Biochemist: Which surface of the target does the binder cover?

Structural biologist: A helical patch on a C-type cytochrome from Bryobacterales, where lysines lie among nonpolar and small polar side chains. The binder is a helical miniprotein of 67 residues. All structures and outcomes here are computed, and none has been tested experimentally.

Biochemist: The target sequence is: MRTSAIILTLAVSSYAFGAGDAAKGKDIYLKKCKSCHAEDGAGTPAMQKKYADKWKALGGKEVQAMNDAAITKAIEAVTNHKALLKTTPAAELGDIIAHIRTLKK

The starting binder is: PDAFEEFLAIFEMYRELILDPGFTREDKEEFFSALLARYEEYRRGMTPEQVREAERMMRELYRRALG

Predicted complex (target, then binder):
């Protein structure tokens, strides 16, 4: 009896229902992020060459250890994302982050 | 947003990269080539007027940065 209420509460809070849809995030990622980050999140050859050891693969342990709020702030802090973010509402950022989690190596 | 609006956001991002003096000419040519590839993906959802404007924008960027 007591476990049923706890399970429902955790389910509501655990997976951010509606906050991050990885399937939607993949579609958005391929349209808006793939050009620089590549399909697998490793970064295109041009970006890896330009930034070298400063480039952080999205599937790498540094990015994947960040919580969603930290990833959001990191995305917003990149000057090159400024124009793109004008057409990327918060719900879409949540979906993109859900997709980025699927890139974990 | 429609295909042209999505392209404009991508174009602004690449414009900042291509005009950044910290990148080499070779890097800027690679960025411009990637921009063209993205344009081809959006082009099908654009009106003829939007296509002309997008192509004008890309030609002007190329001339300014790589011409």
């Amino acid at each position: 009896m007591r476990t049923s209420a706890i399970i429902l509460t955790l389910a509501v809070s655990s997976y951010a229902f509606g906050a991050g849809d990885a399937a939607k995030g993949k579609d958005i990622y391929l349209k808006k992020c793939k050009s620089c980050h590549a399909e697998d999140g490793a970064g295109t050859p041009a970006m890896q060459k330009k930034y070298a050891d400063k480039w952080k693969a999205l599937g790498g342990k540094e990015v994947q250890a960040m919580n969603d709020a930290a990833i959001t702030k990191a995305i917003e802090a990149v000057t090159n994302h400024k124009a793109l973010l004008k057409t990327t509402p918060a719900a879409e950022l949540g979906d993109i982050i859900a997709h980025i989690r699927t890139l974990k190596k | 947003p429609d295909a042209f609006e999505e392209f404009l956001a991508i174009f602004e991002m690449y414009r900042e990269l291509i005009l950044d003096p910290g990148f080499t000419r070779e890097d800027k040519e690679e960025f411009f080539s990637a921009l063209l590839a993205r344009y081809e993906e959006y082009r099908r959802g654009m009106t003829p007027e939007q296509v002309r404007e997008a192509e004008r924008m890309m030609r002007e960027l190329y001339r300014r940065a790589l011409g």

The first trial is F23L, in the loop after the binder's first helix. What happens?

Structural biologist: It ranks lower than the starting design. F23 rests against the target's K50, but with leucine the binder cannot be placed reliably. A broad ring may cover the lysine's hydrocarbon stem better than a smaller, branched side chain does.

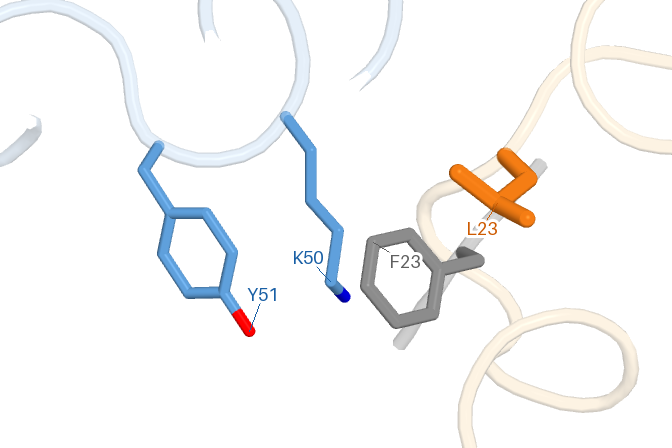
F23L near the target's K50 and Y51, with the old side chain gray, the new one orange and target residues blue. Throughout, dashed lines are the polar contacts of just the one model drawn; the description keeps to bonds found in a majority of the models.

Biochemist: What about Y14W/F23L?

Structural biologist: Predicted binding is weaker than at the start. Y14, in the first helix, normally lies against the target's S35, and this variant has no trustworthy placement. Since F23L does that alone, we learn little about tryptophan.

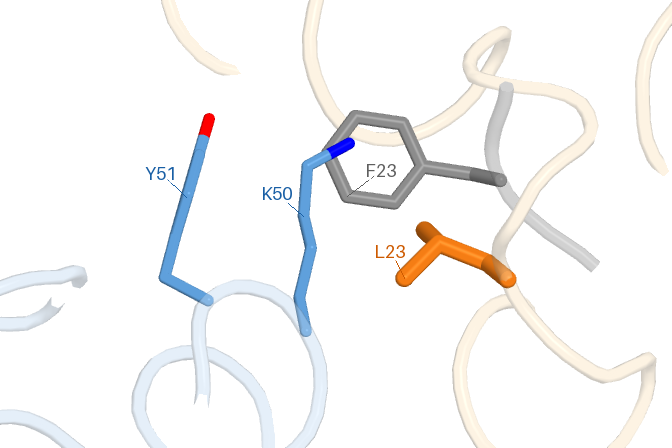
F23L beside the target's K50 and Y51.

Biochemist: And L17I/G67Q?

Structural biologist: Computed binding goes up, making this the best design so far. Position 17, in the first helix, meets the target's M47 with either side chain, and both suit a greasy methionine. Position 67, at the chain's end, makes no lasting contact before or after. The contacts don't explain the gain or reveal which change supplies it.

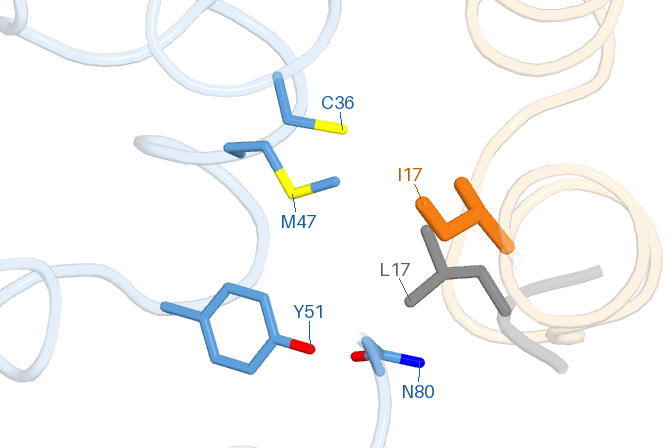
L17I among the target's C36, M47, Y51 and N80.

Biochemist: With those two kept, what does E41D do in the second helix?

Structural biologist: It is predicted to stabilize the complex, and it is carried forward. Glutamate only grazes the target's K31, whereas aspartate settles against it. The charge is the same, so the shorter side chain probably just sits better beside that lysine.

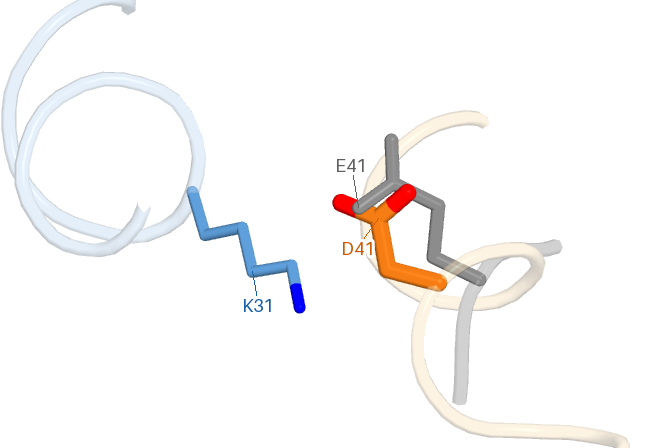
E41D next to the target's K31.

Biochemist: How does Y14E/I17T compare?

Structural biologist: It ranks about level with the best design so far, and is not adopted. Glutamate keeps the tyrosine's hydrogen bond to the target's S35 but gives up its packing. Threonine trades contact with M47 for a hydrogen bond to the target's N80. Elsewhere, the binder's R38 bonds to the backbone of K31 while D41 slips off that lysine. Polar gains may offset the lost packing.

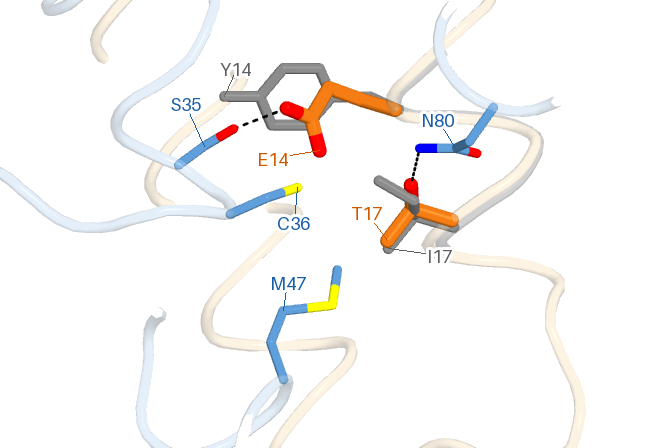
I17T and Y14E with the target's S35, C36, M47 and N80.

Biochemist: Next is E6K/D20Y, in the first helix and the following loop.

Structural biologist: Computed binding goes down sharply. E6 forms a salt bridge with the target's K32, though it also lies near the like-charged E92; lysine there holds no steady contact. Tyrosine at 20 still touches the target's K50 but cannot replace the aspartate's salt bridge, and D41 loses K31. Removing two acids that face lysines is a plausible cause, though their shares are unknown.

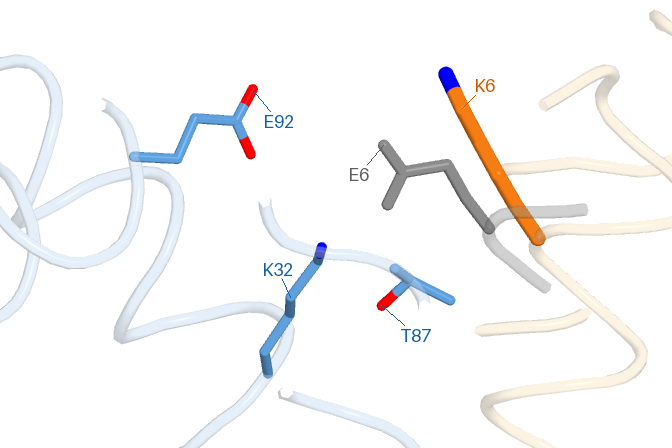
E6K with the target's K32, T87 and E92.

Biochemist: What comes of F23E?

Structural biologist: Predicted binding is much weaker. In the best design so far, F23 spans the target's A46, M47 and K50, and with glutamate no dependable complex emerges. An acid might seem a natural partner for K50, but together with the leucine result, this suggests the site wants a large nonpolar surface.

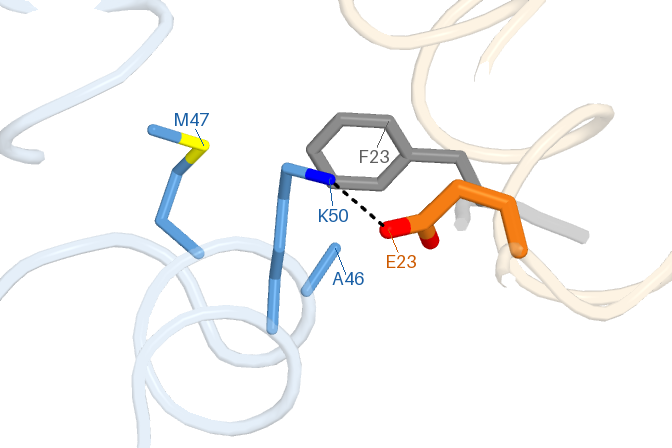
F23E facing the target's A46, M47 and K50.

Biochemist: And I10D/M13Q, both in the first helix?

Structural biologist: That pair is far inferior by the score. I10 brushes the target's K31, K32 and L84, while aspartate engages none of them. M13 leans on L84, while glutamine turns to hydrogen bond with the target's N80. The binder's I17 also gains N80, and R38 swaps packing against K31 for a bond to its backbone, but A9 loses the target's T87 and D41 loses K31. The new hydrogen bonds apparently cannot repay the lost nonpolar contact.

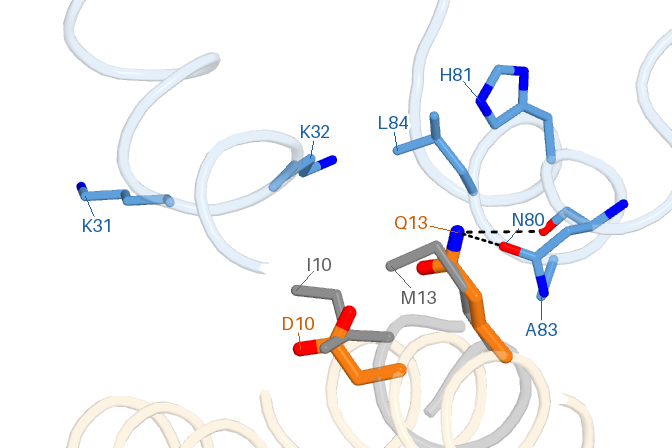
M13Q and I10D amid the target's K31, K32, N80, H81, A83 and L84.

Biochemist: How does E6D/A9Q fare?

Structural biologist: It ranks far lower. Beforehand, E6 pairs with the target's K32 and A9 sits against T87; afterwards, the binder's position is too uncertain to read contacts. Glutamine may crowd a spot that fits alanine, or aspartate may be a poor substitute at 6. This trial cannot separate them.

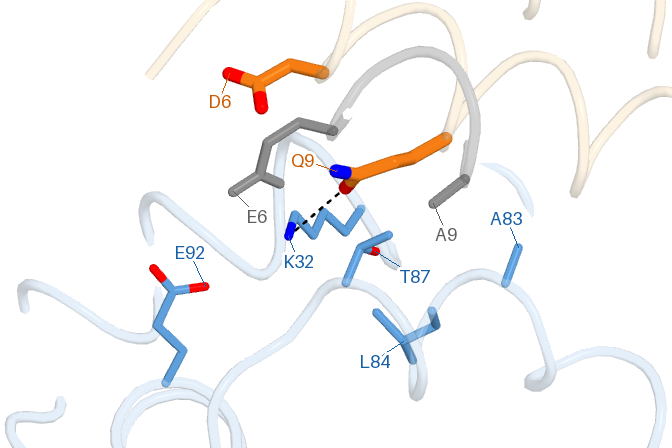
A9Q and E6D near the target's K32, A83, L84, T87 and E92.

Biochemist: What about A9K/F23P?

Structural biologist: These changes are predicted to destabilize the complex severely, and no reliable arrangement is found. Lysine puts a long, charged chain where alanine meets the target's T87. Proline removes the ring covering A46, M47 and K50, and constrains the loop's backbone. Either could be enough.

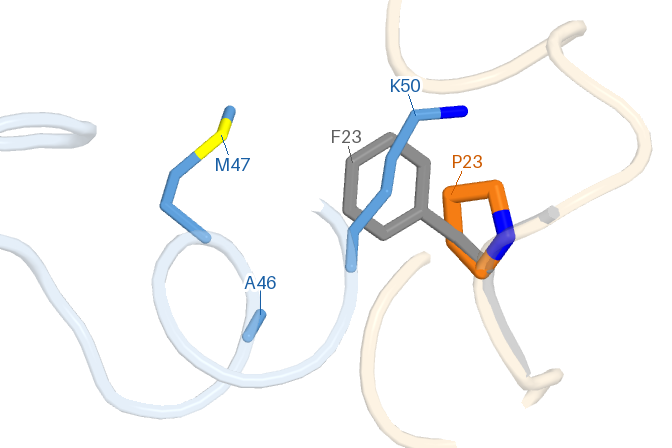
F23P, overlaid on the earlier design's pose, with the target's A46, M47 and K50.

Biochemist: Then I10Y/D27E, one change in each of the first two helices?

Structural biologist: Predicted binding is stronger, and this becomes the best design so far. Tyrosine lies firmly against the target's K32 and L84, which isoleucine only skims. Glutamate at 27 keeps the aspartate's contact with the target's A46 and its salt bridge to K49. The binder's A9 gains L84, E6 leaves K32 for T87, and D41 loses K31. Fuller packing at 10 is a likely contributor, although D27E arrives with it, and the salt bridge from E6 looks dispensable here.

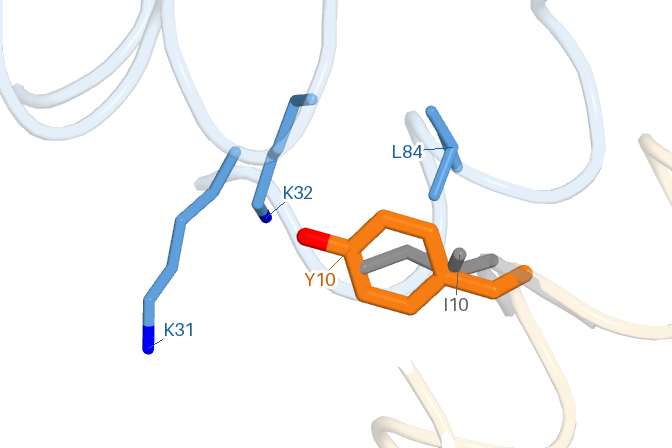
I10Y beside the target's K31, K32 and L84.

Biochemist: From there, what does E6P/E12D do?

Structural biologist: Computed binding drops a long way. Proline hardly reaches the target's T87 and may disturb the first helix. E12 lies on the target's A83 and forms a salt bridge with K86, and the shorter aspartate does neither. The binder's A9 shifts from L84 and T87 to A83, and Y10 loses L84. R38 gains a bond to the backbone of K31, but overall the first helix seems to be dislodged.

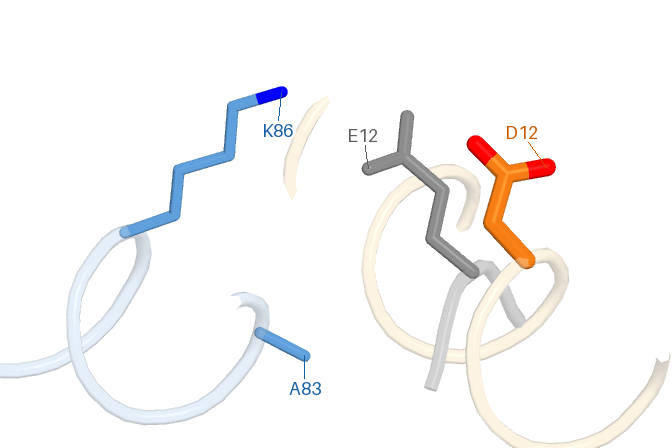
E12D with the target's A83 and K86.

Biochemist: And M13Y alone?

Structural biologist: It ranks much lower. Methionine nestles against the target's L84, whereas the tyrosine variant has no convincing bound structure. A flexible chain can presumably adapt to a space that a rigid ring with a polar tip cannot.

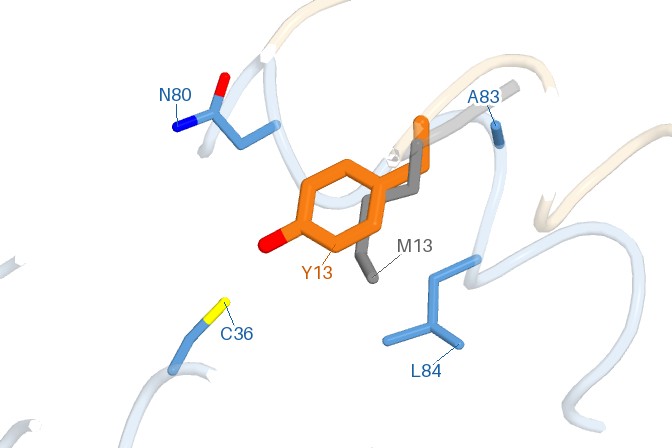
M13Y among the target's C36, N80, A83 and L84.

Biochemist: What of M13Q/R38Y?

Structural biologist: By the score it is greatly inferior, and its placement is unresolved. The original M13 contacts the target's L84, while R38, in the second helix, only just reaches K31. I suspect the loss of methionine, since every variant replacing it fares badly, but glutamine is never tested alone.

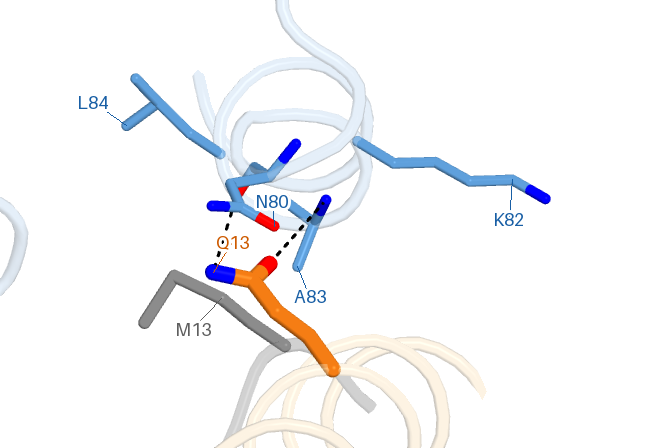
M13Q near the target's N80, K82, A83 and L84.

Biochemist: How about Y10T?

Structural biologist: Computed binding goes down. Threonine loses the target's K32 and keeps only a faint touch on L84, and the binder's A9 loses L84 too. E6 regains its salt bridge to K32 and exchanges packing against T87 for a hydrogen bond, without making up the difference. This single change shows that tyrosine is favored over threonine, probably because its ring spans both target side chains.

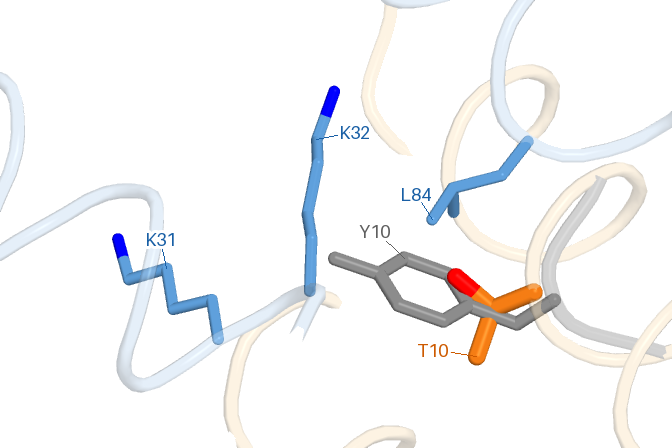
Y10T with the target's K31, K32 and L84.

Biochemist: And E6H/V51R?

Structural biologist: It ranks higher and takes over as the best design so far. Histidine touches the target's T87 more lightly than glutamate does, and position 51, in the third helix, has no persistent target contact as valine or arginine. These contacts don't account for the gain, and neither change can claim it alone.

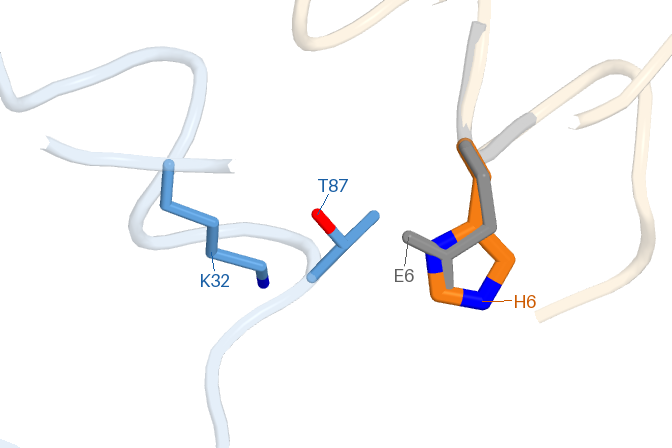
E6H near the target's K32 and T87.

Biochemist: What happens with E12D/E27L?

Structural biologist: Predicted binding is far weaker, with no credible docked structure. E12 normally engages the target's A83 and K86, and E27 engages A46 and K49. Aspartate shortens the reach toward one lysine and leucine removes the charge facing the other, so both salt bridges may be at stake.

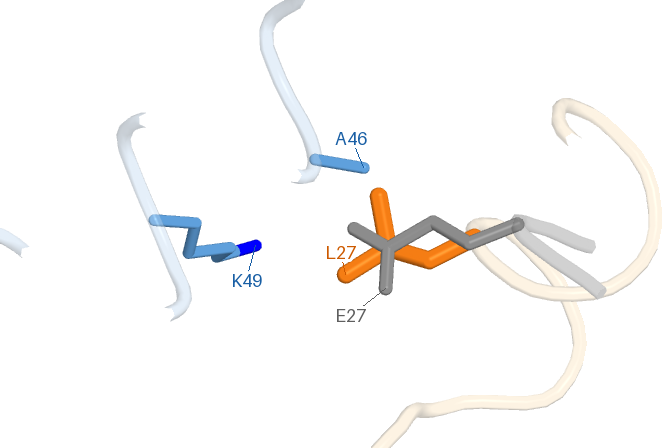
E27L beside the target's A46 and K49.

Biochemist: Which design is best overall?

Structural biologist: The one carrying E6H/I10Y/L17I/D27E/E41D/V51R/G67Q. It ranks far above the start, and its interface is predicted with confidence.

Its sequence is: PDAFEHFLAYFEMYREIILDPGFTREEKEEFFSALLARYEDYRRGMTPEQRREAERMMRELYRRALQ

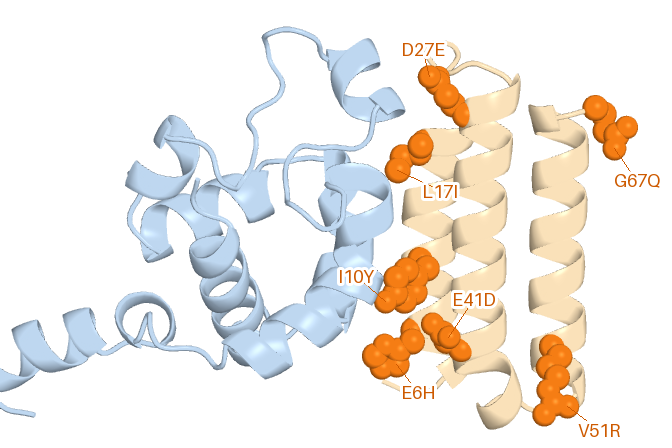
The whole final complex, with the target pale blue, the binder pale orange and side chains that differ from the start as orange spheres.

Biochemist: So what does this target want from a binder?

Structural biologist: The predictions favor two nonpolar contact patches edged with acids. In one, the binder's A9, Y10 and M13 gather around the target's L84, with Y10 also covering K32, and A9 and P1 meeting T87. That suggests a small residue at 9, an aromatic at 10 and a flexible nonpolar chain at 13. In the other, the binder's I17, F23 and F31 cover M47, with both rings reaching A46. Phenylalanine at 23 beats every replacement tried, while F31 is untested. Y14 hydrogen bonds to the target's S35, although 14 and 17 tolerate a joint polar swap.

Around these patches, the binder's E12, D20, E27 and D41 pair with the target's K86, K50, K49 and K31, respectively. Length appears to matter, with aspartate preferred at 41 and probably glutamate at 12. The predictions argue against replacing F23, shrinking Y10, or putting tyrosine at 13. Less certainly, because those changes come in pairs, they also disfavor glutamine at 13, long side chains at 9, proline in the first helix, and removing the acids at 20 and 27.